An exposed β-strand poses a mixed chemical problem: its backbone needs hydrogen-bond partners, while the side chains around it need a surface that suits their shape and charge. On this DUF3870 domain-containing protein, those side chains include aromatic rings, small nonpolar groups, lysines and an arginine.

Target: MKTYSEDTVYFISYAKLPMEISAANMHKVVGVGLVINRNTGVIEDSSCTLITEEARSFLKQLIVGHNLHEEGIEPLIEKIKCRFHGLSQKAICVALKGTYDRYVIWKNEMTTK

Starting 63-residue minibinder: MRIYIVEVTADSFSEADRLSFLIAELLADLVSDDGAPIETEIRYDGGRYTVTNVAVDDDDDDN

Predicted structure:
């Protein structure tokens, strides 16, 4: 069982898949979850709801280790656009952006009081 | 433009995580655009979880 430090927080968001993909995957959405160290900004782990292990593992390899505080989300999105060429690419990027946006909102709420 | 909001509670993170996915699947049928975002928030407060999913249908057929 994998454990995460007390410094980590988890966020997930979803995006609608194209109909062609959703029928084949038996899912209508893709979710991209991030385990984020709130002190350093490093993504320590990720999850996605794609069916194939190879796709999940490949995306994790691109995502884990990225520093959200230092670089934001856009360099990571560019990396995915350059290296992940499945029909789900757009939905993955939207879900990832949504997850990042939820983290930023949450973090700003923690620091504004 | 239509905004769909679903909020539910759960007693464990595992249940909250599963519910967030199921609700996202439901909301996907209500929005028309491929790649439409379905925002998700899972909060823990007072021994229970609150799951909020939000989808916006900004269909260009605004008739």
């Amino acid at each position: 069982m994998k454990t995460y430090s007390e410094d980590t927080v988890y966020f997930i968001s979803y995006a609608k898949l194209p109909m062609e993909i959703s029928a084949a995957n038996m899912h209508k959405v893709v979710g991209v979850g991030l385990v984020i160290n709130r002190n350093t900004g490093v993504i320590e782990d990720s999850s996605c709801t794609l069916i194939t292990e190879e796709a999940r593992s490949f995306l994790k390899q691109l995502i884990v280790g990225h520093n959200l505080h230092e670089e934001g989300i856009e360099p990571l999105i560019e990396k995915i656009k350059c290296r992940f060429h499945g029909l789900s690419q757009k939905a993955i990027c939207v879900a990832l952006k949504g997850t990042y946006d939820r983290y930023v909102i949450w973090k700003n709420e923690m620091t504004t009081k | 433009m239509r905004i769909y909001i679903v909020e539910v509670t759960a007693d464990s993170f595992s249940e909250a995580d599963r519910l967030s996915f199921l609700i996202a699947e439901l909301l996907a049928d209500l929005v028309s655009d491929d790649g439409a975002p379905i925002e998700t928030e899972i909060r823990y407060d007072g021994g229970r979880y609150t799951v909020t999913n939000v989808a916006v249908d900004d269909d260009d057929d605004d008739n």

All structures and binding outcomes here are computed predictions, not measurements. The starting binder lays its second strand along target residues S13 to K16, and its first helix across target Y10, Y14 and H27 to V29.

Computed against the starting design, F21I is negative for binding. The binder's helical F21 rests against target Y14, H27, V29 and T49, whereas the isoleucine candidate cannot be placed reliably. A smaller, branched side chain probably cannot cover the same surface, and F21 stays.

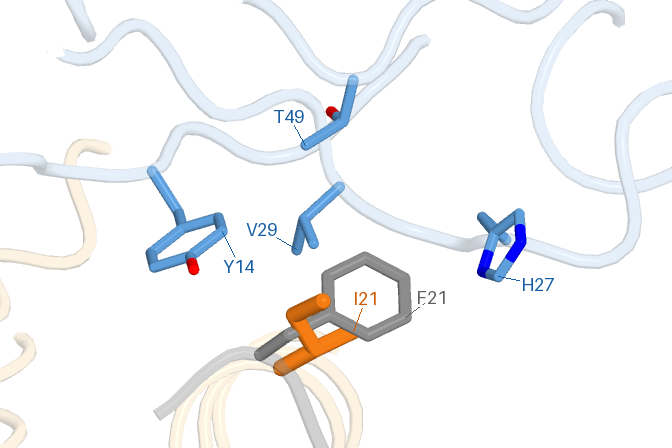
F21I near target Y14, H27, V29 and T49, with the old side chain gray, the new one orange and target residues blue. These views use one predicted model apiece and draw its polar contacts as dashes; the text counts only contacts that most of the models share.

D29A, in the binder's helix, has a neutral predicted influence on binding. Alanine gives up the salt bridge to target K28 but still touches that residue, suggesting that the charge pair adds little. The substitution is not kept.

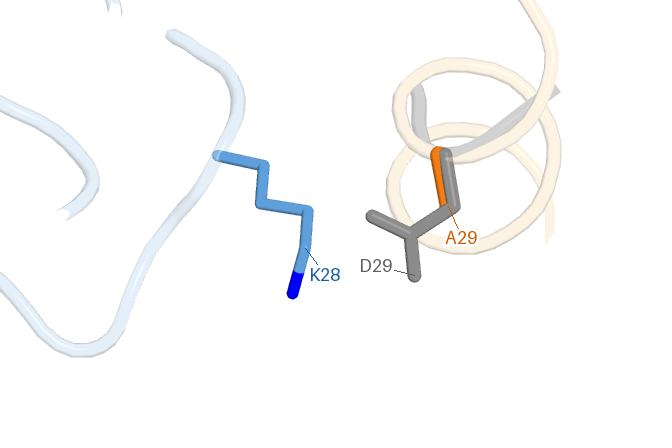
D29A beside target K28.

If the binder acquires I38R, the complex is expected to be less stable. On the binder's strand, I38 makes backbone hydrogen bonds to target S13 and Y14 and leans on Y14. Arginine leaves the docking uncertain, perhaps because a long, charged chain suits this nonpolar contact poorly. I38 remains.

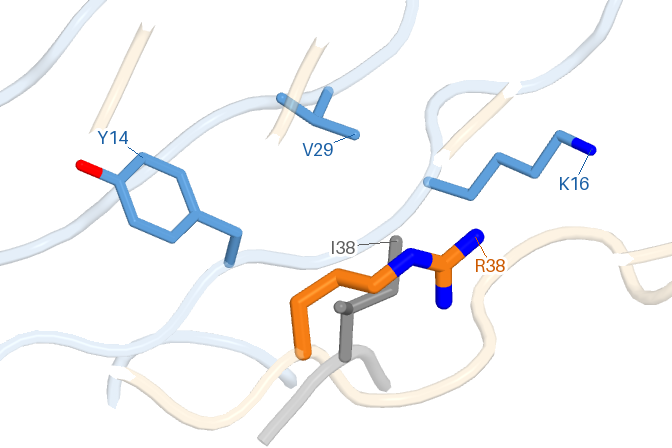
I38R with target Y14, K16 and V29.

F13H/D34E/A36Q computes as negative for binding and is set aside. Originally, binder F13 meets target Y10, loop residue D34 meets target P18 and K90, and strand residue A36 pairs with the target K16 backbone. No dependable arrangement emerges afterward, and the loss cannot be assigned to one substitution.

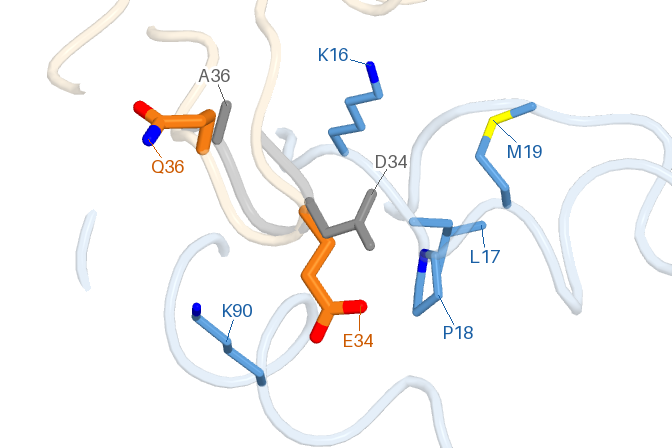
D34E and A36Q near target K16, P18 and K90.

D34Y, in the binder's loop, is predicted to disfavor binding. Aspartate lies against target P18 while its backbone hydrogen-bonds to target K90. With tyrosine the placement becomes unclear, possibly because the loop cannot accommodate a bulky ring here. D34 is retained.

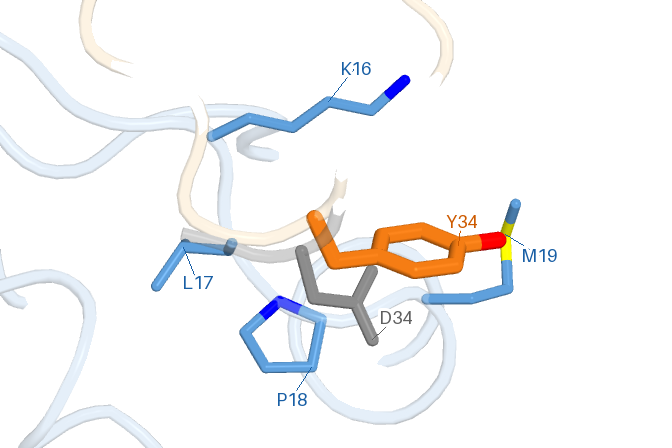
D34Y alongside target K16, L17, P18 and M19.

With A24M/D33M/E39Y, the modelled complex is less stable, so none is kept. Binder A24 sits against target Y14 and V29, while D33 only grazes target K16, and E39 target S13 and R102. Crowding by M24 is plausible, but the substitutions come together and their new contacts are unresolved.

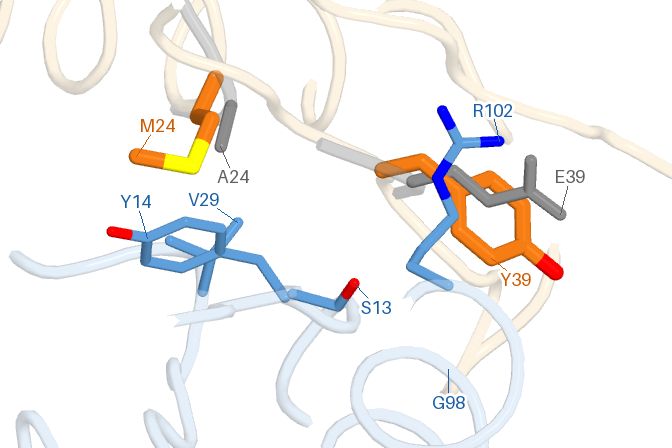
A24M and E39Y with target S13, Y14, V29 and R102.

The computed outcome of V31L is flat for binding. Either loop residue hydrogen-bonds to target K16 through its backbone, which may explain why the extra carbon matters little. Valine stays.

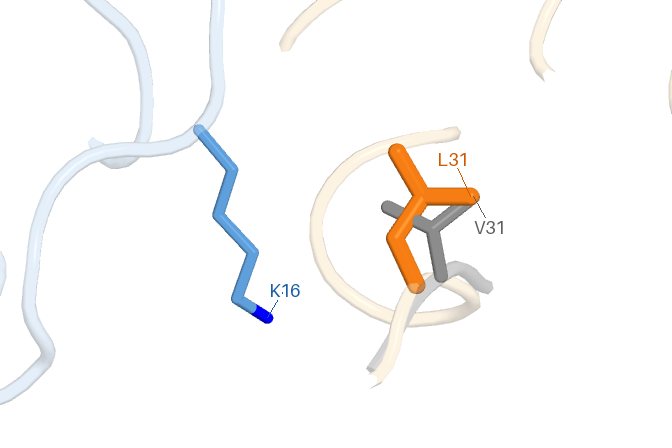
V31L next to target K16.

F13W/S20W/G35F is predicted to disfavor binding and is dropped. It enlarges the ring facing target Y10, replaces the serine that hydrogen-bonds to target Y14, and adds a side chain where the binder pairs with target K16. The candidate has no well-defined position, and any of these bulky additions could be responsible.

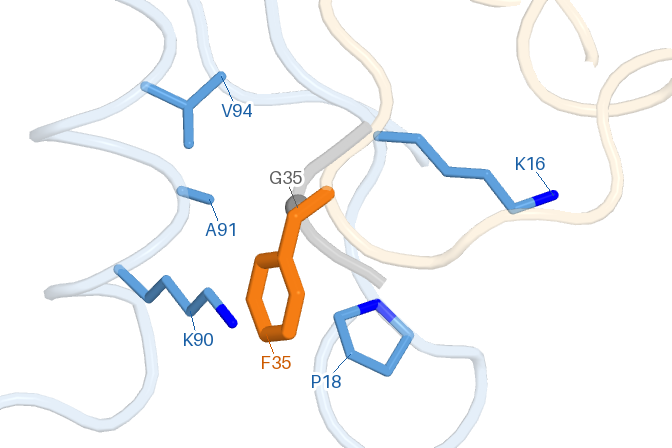
G35F among target K16, P18, K90, A91 and V94.

Should the binder take on E41K, a less stable complex is expected. Strand residue E41 forms a salt bridge with target R102, and the lysine candidate docks ambiguously. Replacing attraction with repulsion is a likely cause, and E41 is retained.

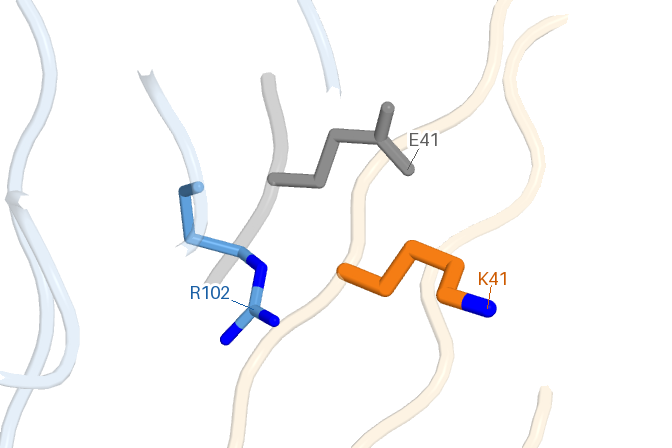
E41K beside target R102.

A28N computes as negative for binding. Near the end of the binder's helix, A28 touches target K28 and hydrogen-bonds through its backbone to target K16. Asparagine, which yields no trustworthy placement, is larger and less suited to helices, and either property could disturb this junction. Alanine stays.

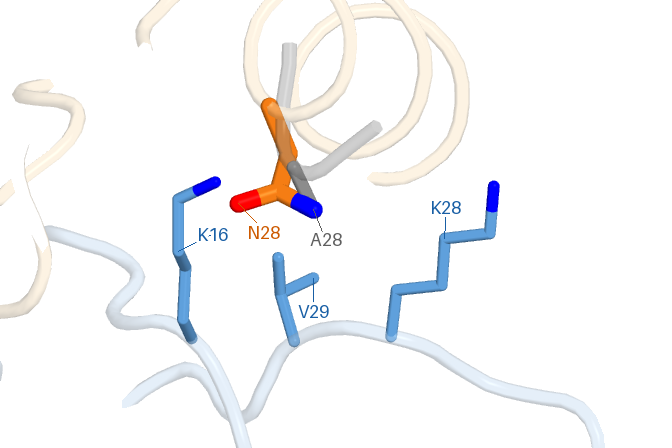
A28N with target K16, K28 and V29.

A24E/D34E/E41Y strongly disfavors binding in the prediction. It puts a charge where binder A24 meets target Y14 and V29, lengthens the loop side chain beside target P18, and removes the acid paired with target R102. These costs may add up, although the resulting geometry is too uncertain to tell. The starting sequence remains the best design so far.

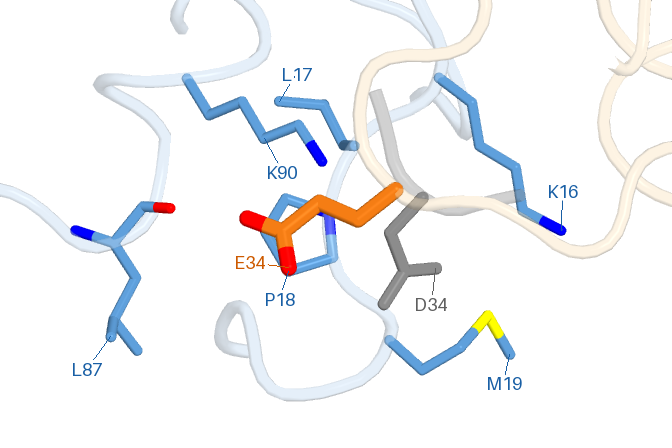
D34E near target K16, P18, L87 and K90.

Assuming the binder acquires F21Y/G35Y/T40V, the complex is predicted to be more stable. Binder Y21 keeps the ring contacts with target Y14 and V29 and hydrogen-bonds to H27, though it leaves T49. Binder Y35 preserves glycine's backbone pairing with target K16 and adds a ring against P18, K90 and A91. Binder V40 retains threonine's contact with target Y14 but not I12, and binder E25 loses its hydrogen bond to the target V29 backbone.

The surface newly covered by Y35 is an appealing explanation, but no candidate isolates it. All three substitutions are carried forward.

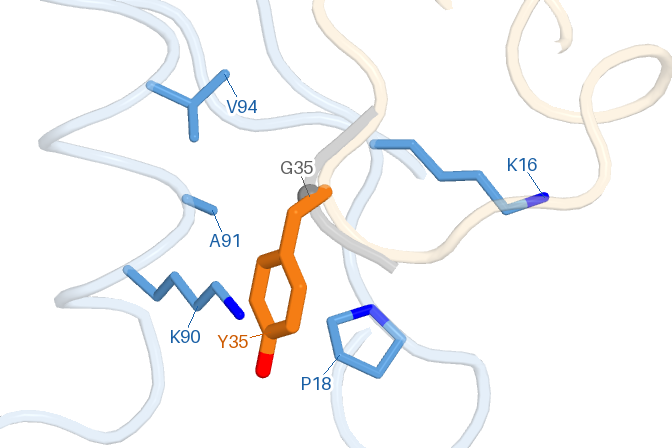
G35Y among target K16, P18, K90, A91 and V94.

Computed against this new best design so far, E25A is flat for binding. The helical glutamate lies along target H27, K28 and V29 and hydrogen-bonds to the K28 backbone, whereas alanine hardly reaches them. Binder A28 also loses touch with target K28, while Y21 gains target T49, which may compensate. E25 stays.

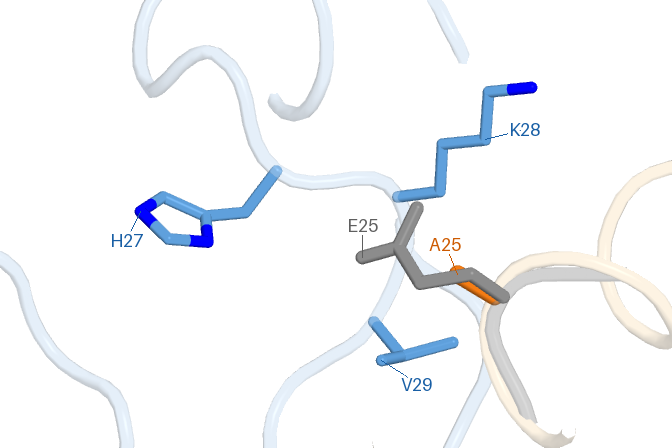
E25A facing target H27, K28 and V29.

D17L, in the binder's helix, is predicted to favor binding. Aspartate only skims target Y10, I12 and Y14, but leucine settles against Y10. A nonpolar side chain probably suits this patch better than a carboxylate, which is costly to strip of water. Elsewhere, binder V40 reaches target I12 and E25 recovers its bond to the target V29 backbone, while A28 parts from target K28. L17 joins the best design so far.

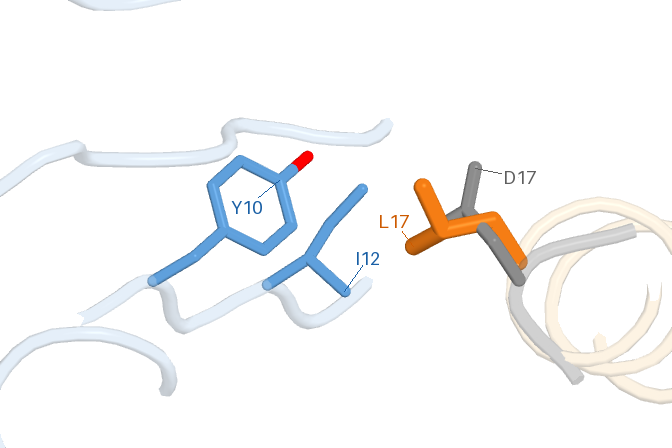
D17L beside target Y10 and I12.

With P37V, the complex is expected to be about as stable as before. Proline in the binder's strand rests on target V94, while valine makes only glancing contact with V94, G98 and S13 to A15. The salt bridge to target R102 passes from binder E41 to E39. Simply removing proline appears to offer little, and the substitution is not adopted.

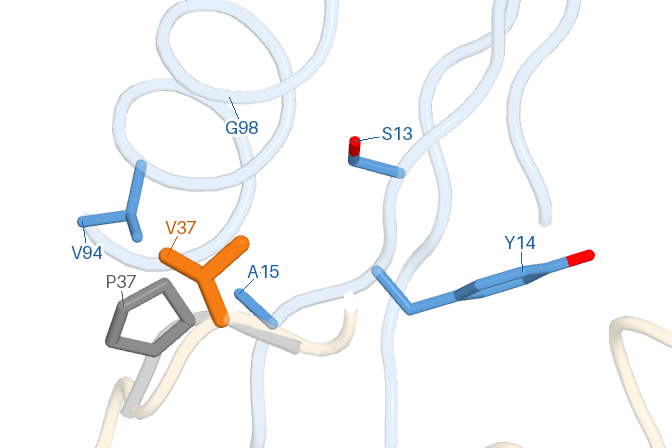
P37V near target S13, Y14, A15, V94 and G98.

P37L computes as positive for binding. Leucine maintains the contact with target V94 and extends to G98, where the absence of a side chain leaves room on the target helix. Binder E39 gains a salt bridge to target R102, but it also does so with valine, so leucine's longer reach seems the better explanation. L37 is carried forward.

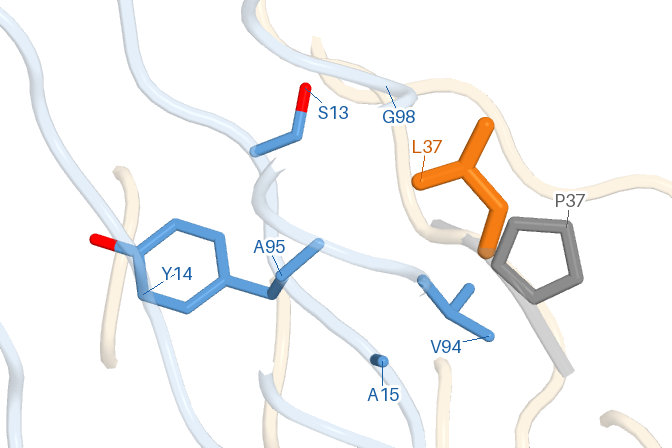
P37L with target A15, V94, A95 and G98.

F13E/D34M/A36P is predicted to disfavor binding sharply and is rejected. Target Y10 loses its contacts with both binder position 13 and L17. Binder M34 gives up target P18 and merely brushes K90. Binder P36 keeps a backbone bond to target K16 and touches K16 and V94, but neighboring Y35 loses its own backbone bond, and the E39 bridge to target R102 disappears. Uncovering Y10 and distorting the strand could both contribute.

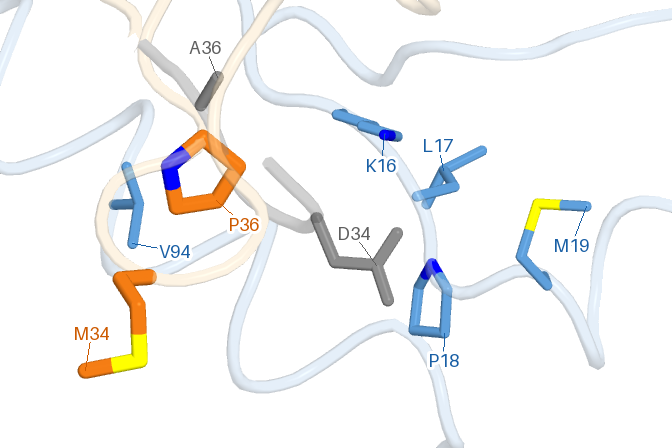
A36P and D34M near target K16, P18, M19 and V94.

If the binder carries E25Q, the modelled complex is about as stable as before. Glutamine keeps the hydrogen bond to the target K28 backbone and the contact with V29, but sheds glutamate's other interactions. Binder D34 also comes near the like-charged target E20. As with alanine, the charge at position 25 appears dispensable, and the substitution is not kept.

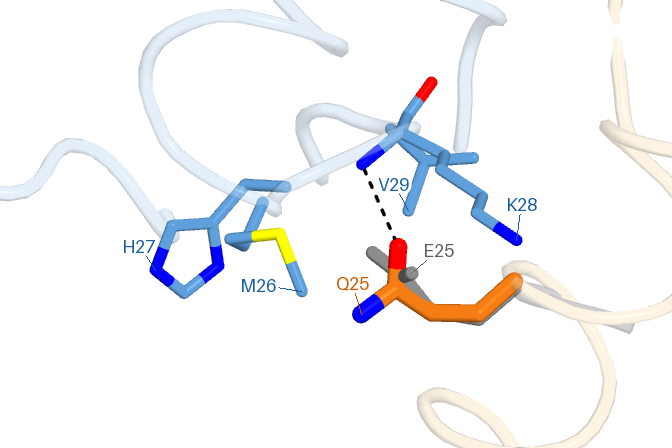
E25Q alongside target M26, H27, K28 and V29.

Computed against the best design so far, A28E is negative for binding. Glutamate preserves alanine's contacts with target K16, adds a salt bridge to it, and reaches target K28 and V29. However, binder E25 loses its hold on target V29, and binder D29 no longer lies against target K28. The larger residue seems to displace its neighbors, which, together with the asparagine result, suggests that this position should stay small. A28 is retained.

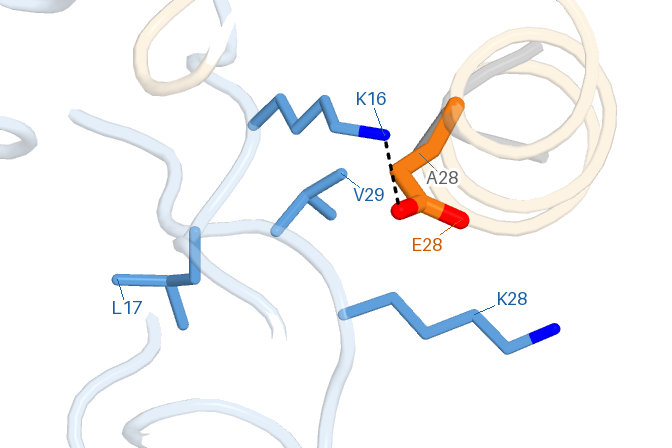
A28E with target K16, L17, K28 and V29.

The best design overall carries D17L/F21Y/G35Y/P37L/T40V. Its interface is modelled with confidence, and its predicted binding is far better than that of the starting design.

Final sequence: MRIYIVEVTADSFSEALRLSYLIAELLADLVSDDYALIEVEIRYDGGRYTVTNVAVDDDDDDN

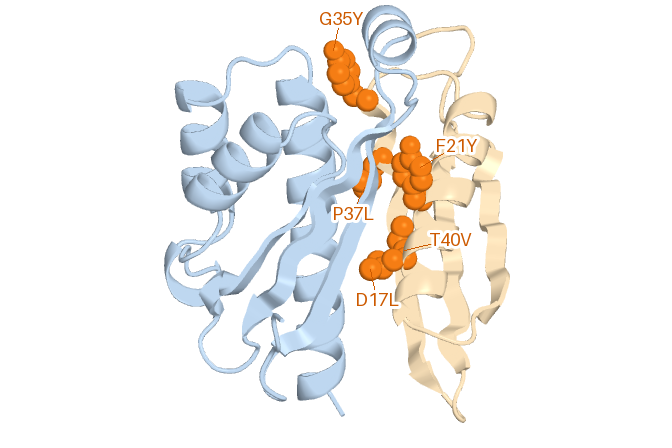
The whole final complex, with the target pale blue, the binder pale orange and side chains that differ from the start shown as orange spheres.

The predictions favor a binder strand whose backbone pairs with target Y14 and K16 through positions 35, 36 and 38, with nonpolar side chains around it. The clearest preferences are for leucine at binder position 17 against target Y10, leucine at 37 reaching target V94 and G98, isoleucine at 38 against target Y14, and an aromatic ring at 21 over target Y14 and V29. Binder Y21, Y35 and V40 are supported as a group. Position 28 is best left as alanine, and an acid at 39 or 41 suits target R102. Keeping binder F13 aromatic and A24 small looks prudent, although that evidence comes only from combined substitutions.

Binder positions 25, 29 and 31 tolerate the substitutions tried. The predictions argue against positive charge at 38 or 41, tyrosine at 34, loss of the ring at 21, and larger polar side chains at 28, even one that gains a salt bridge.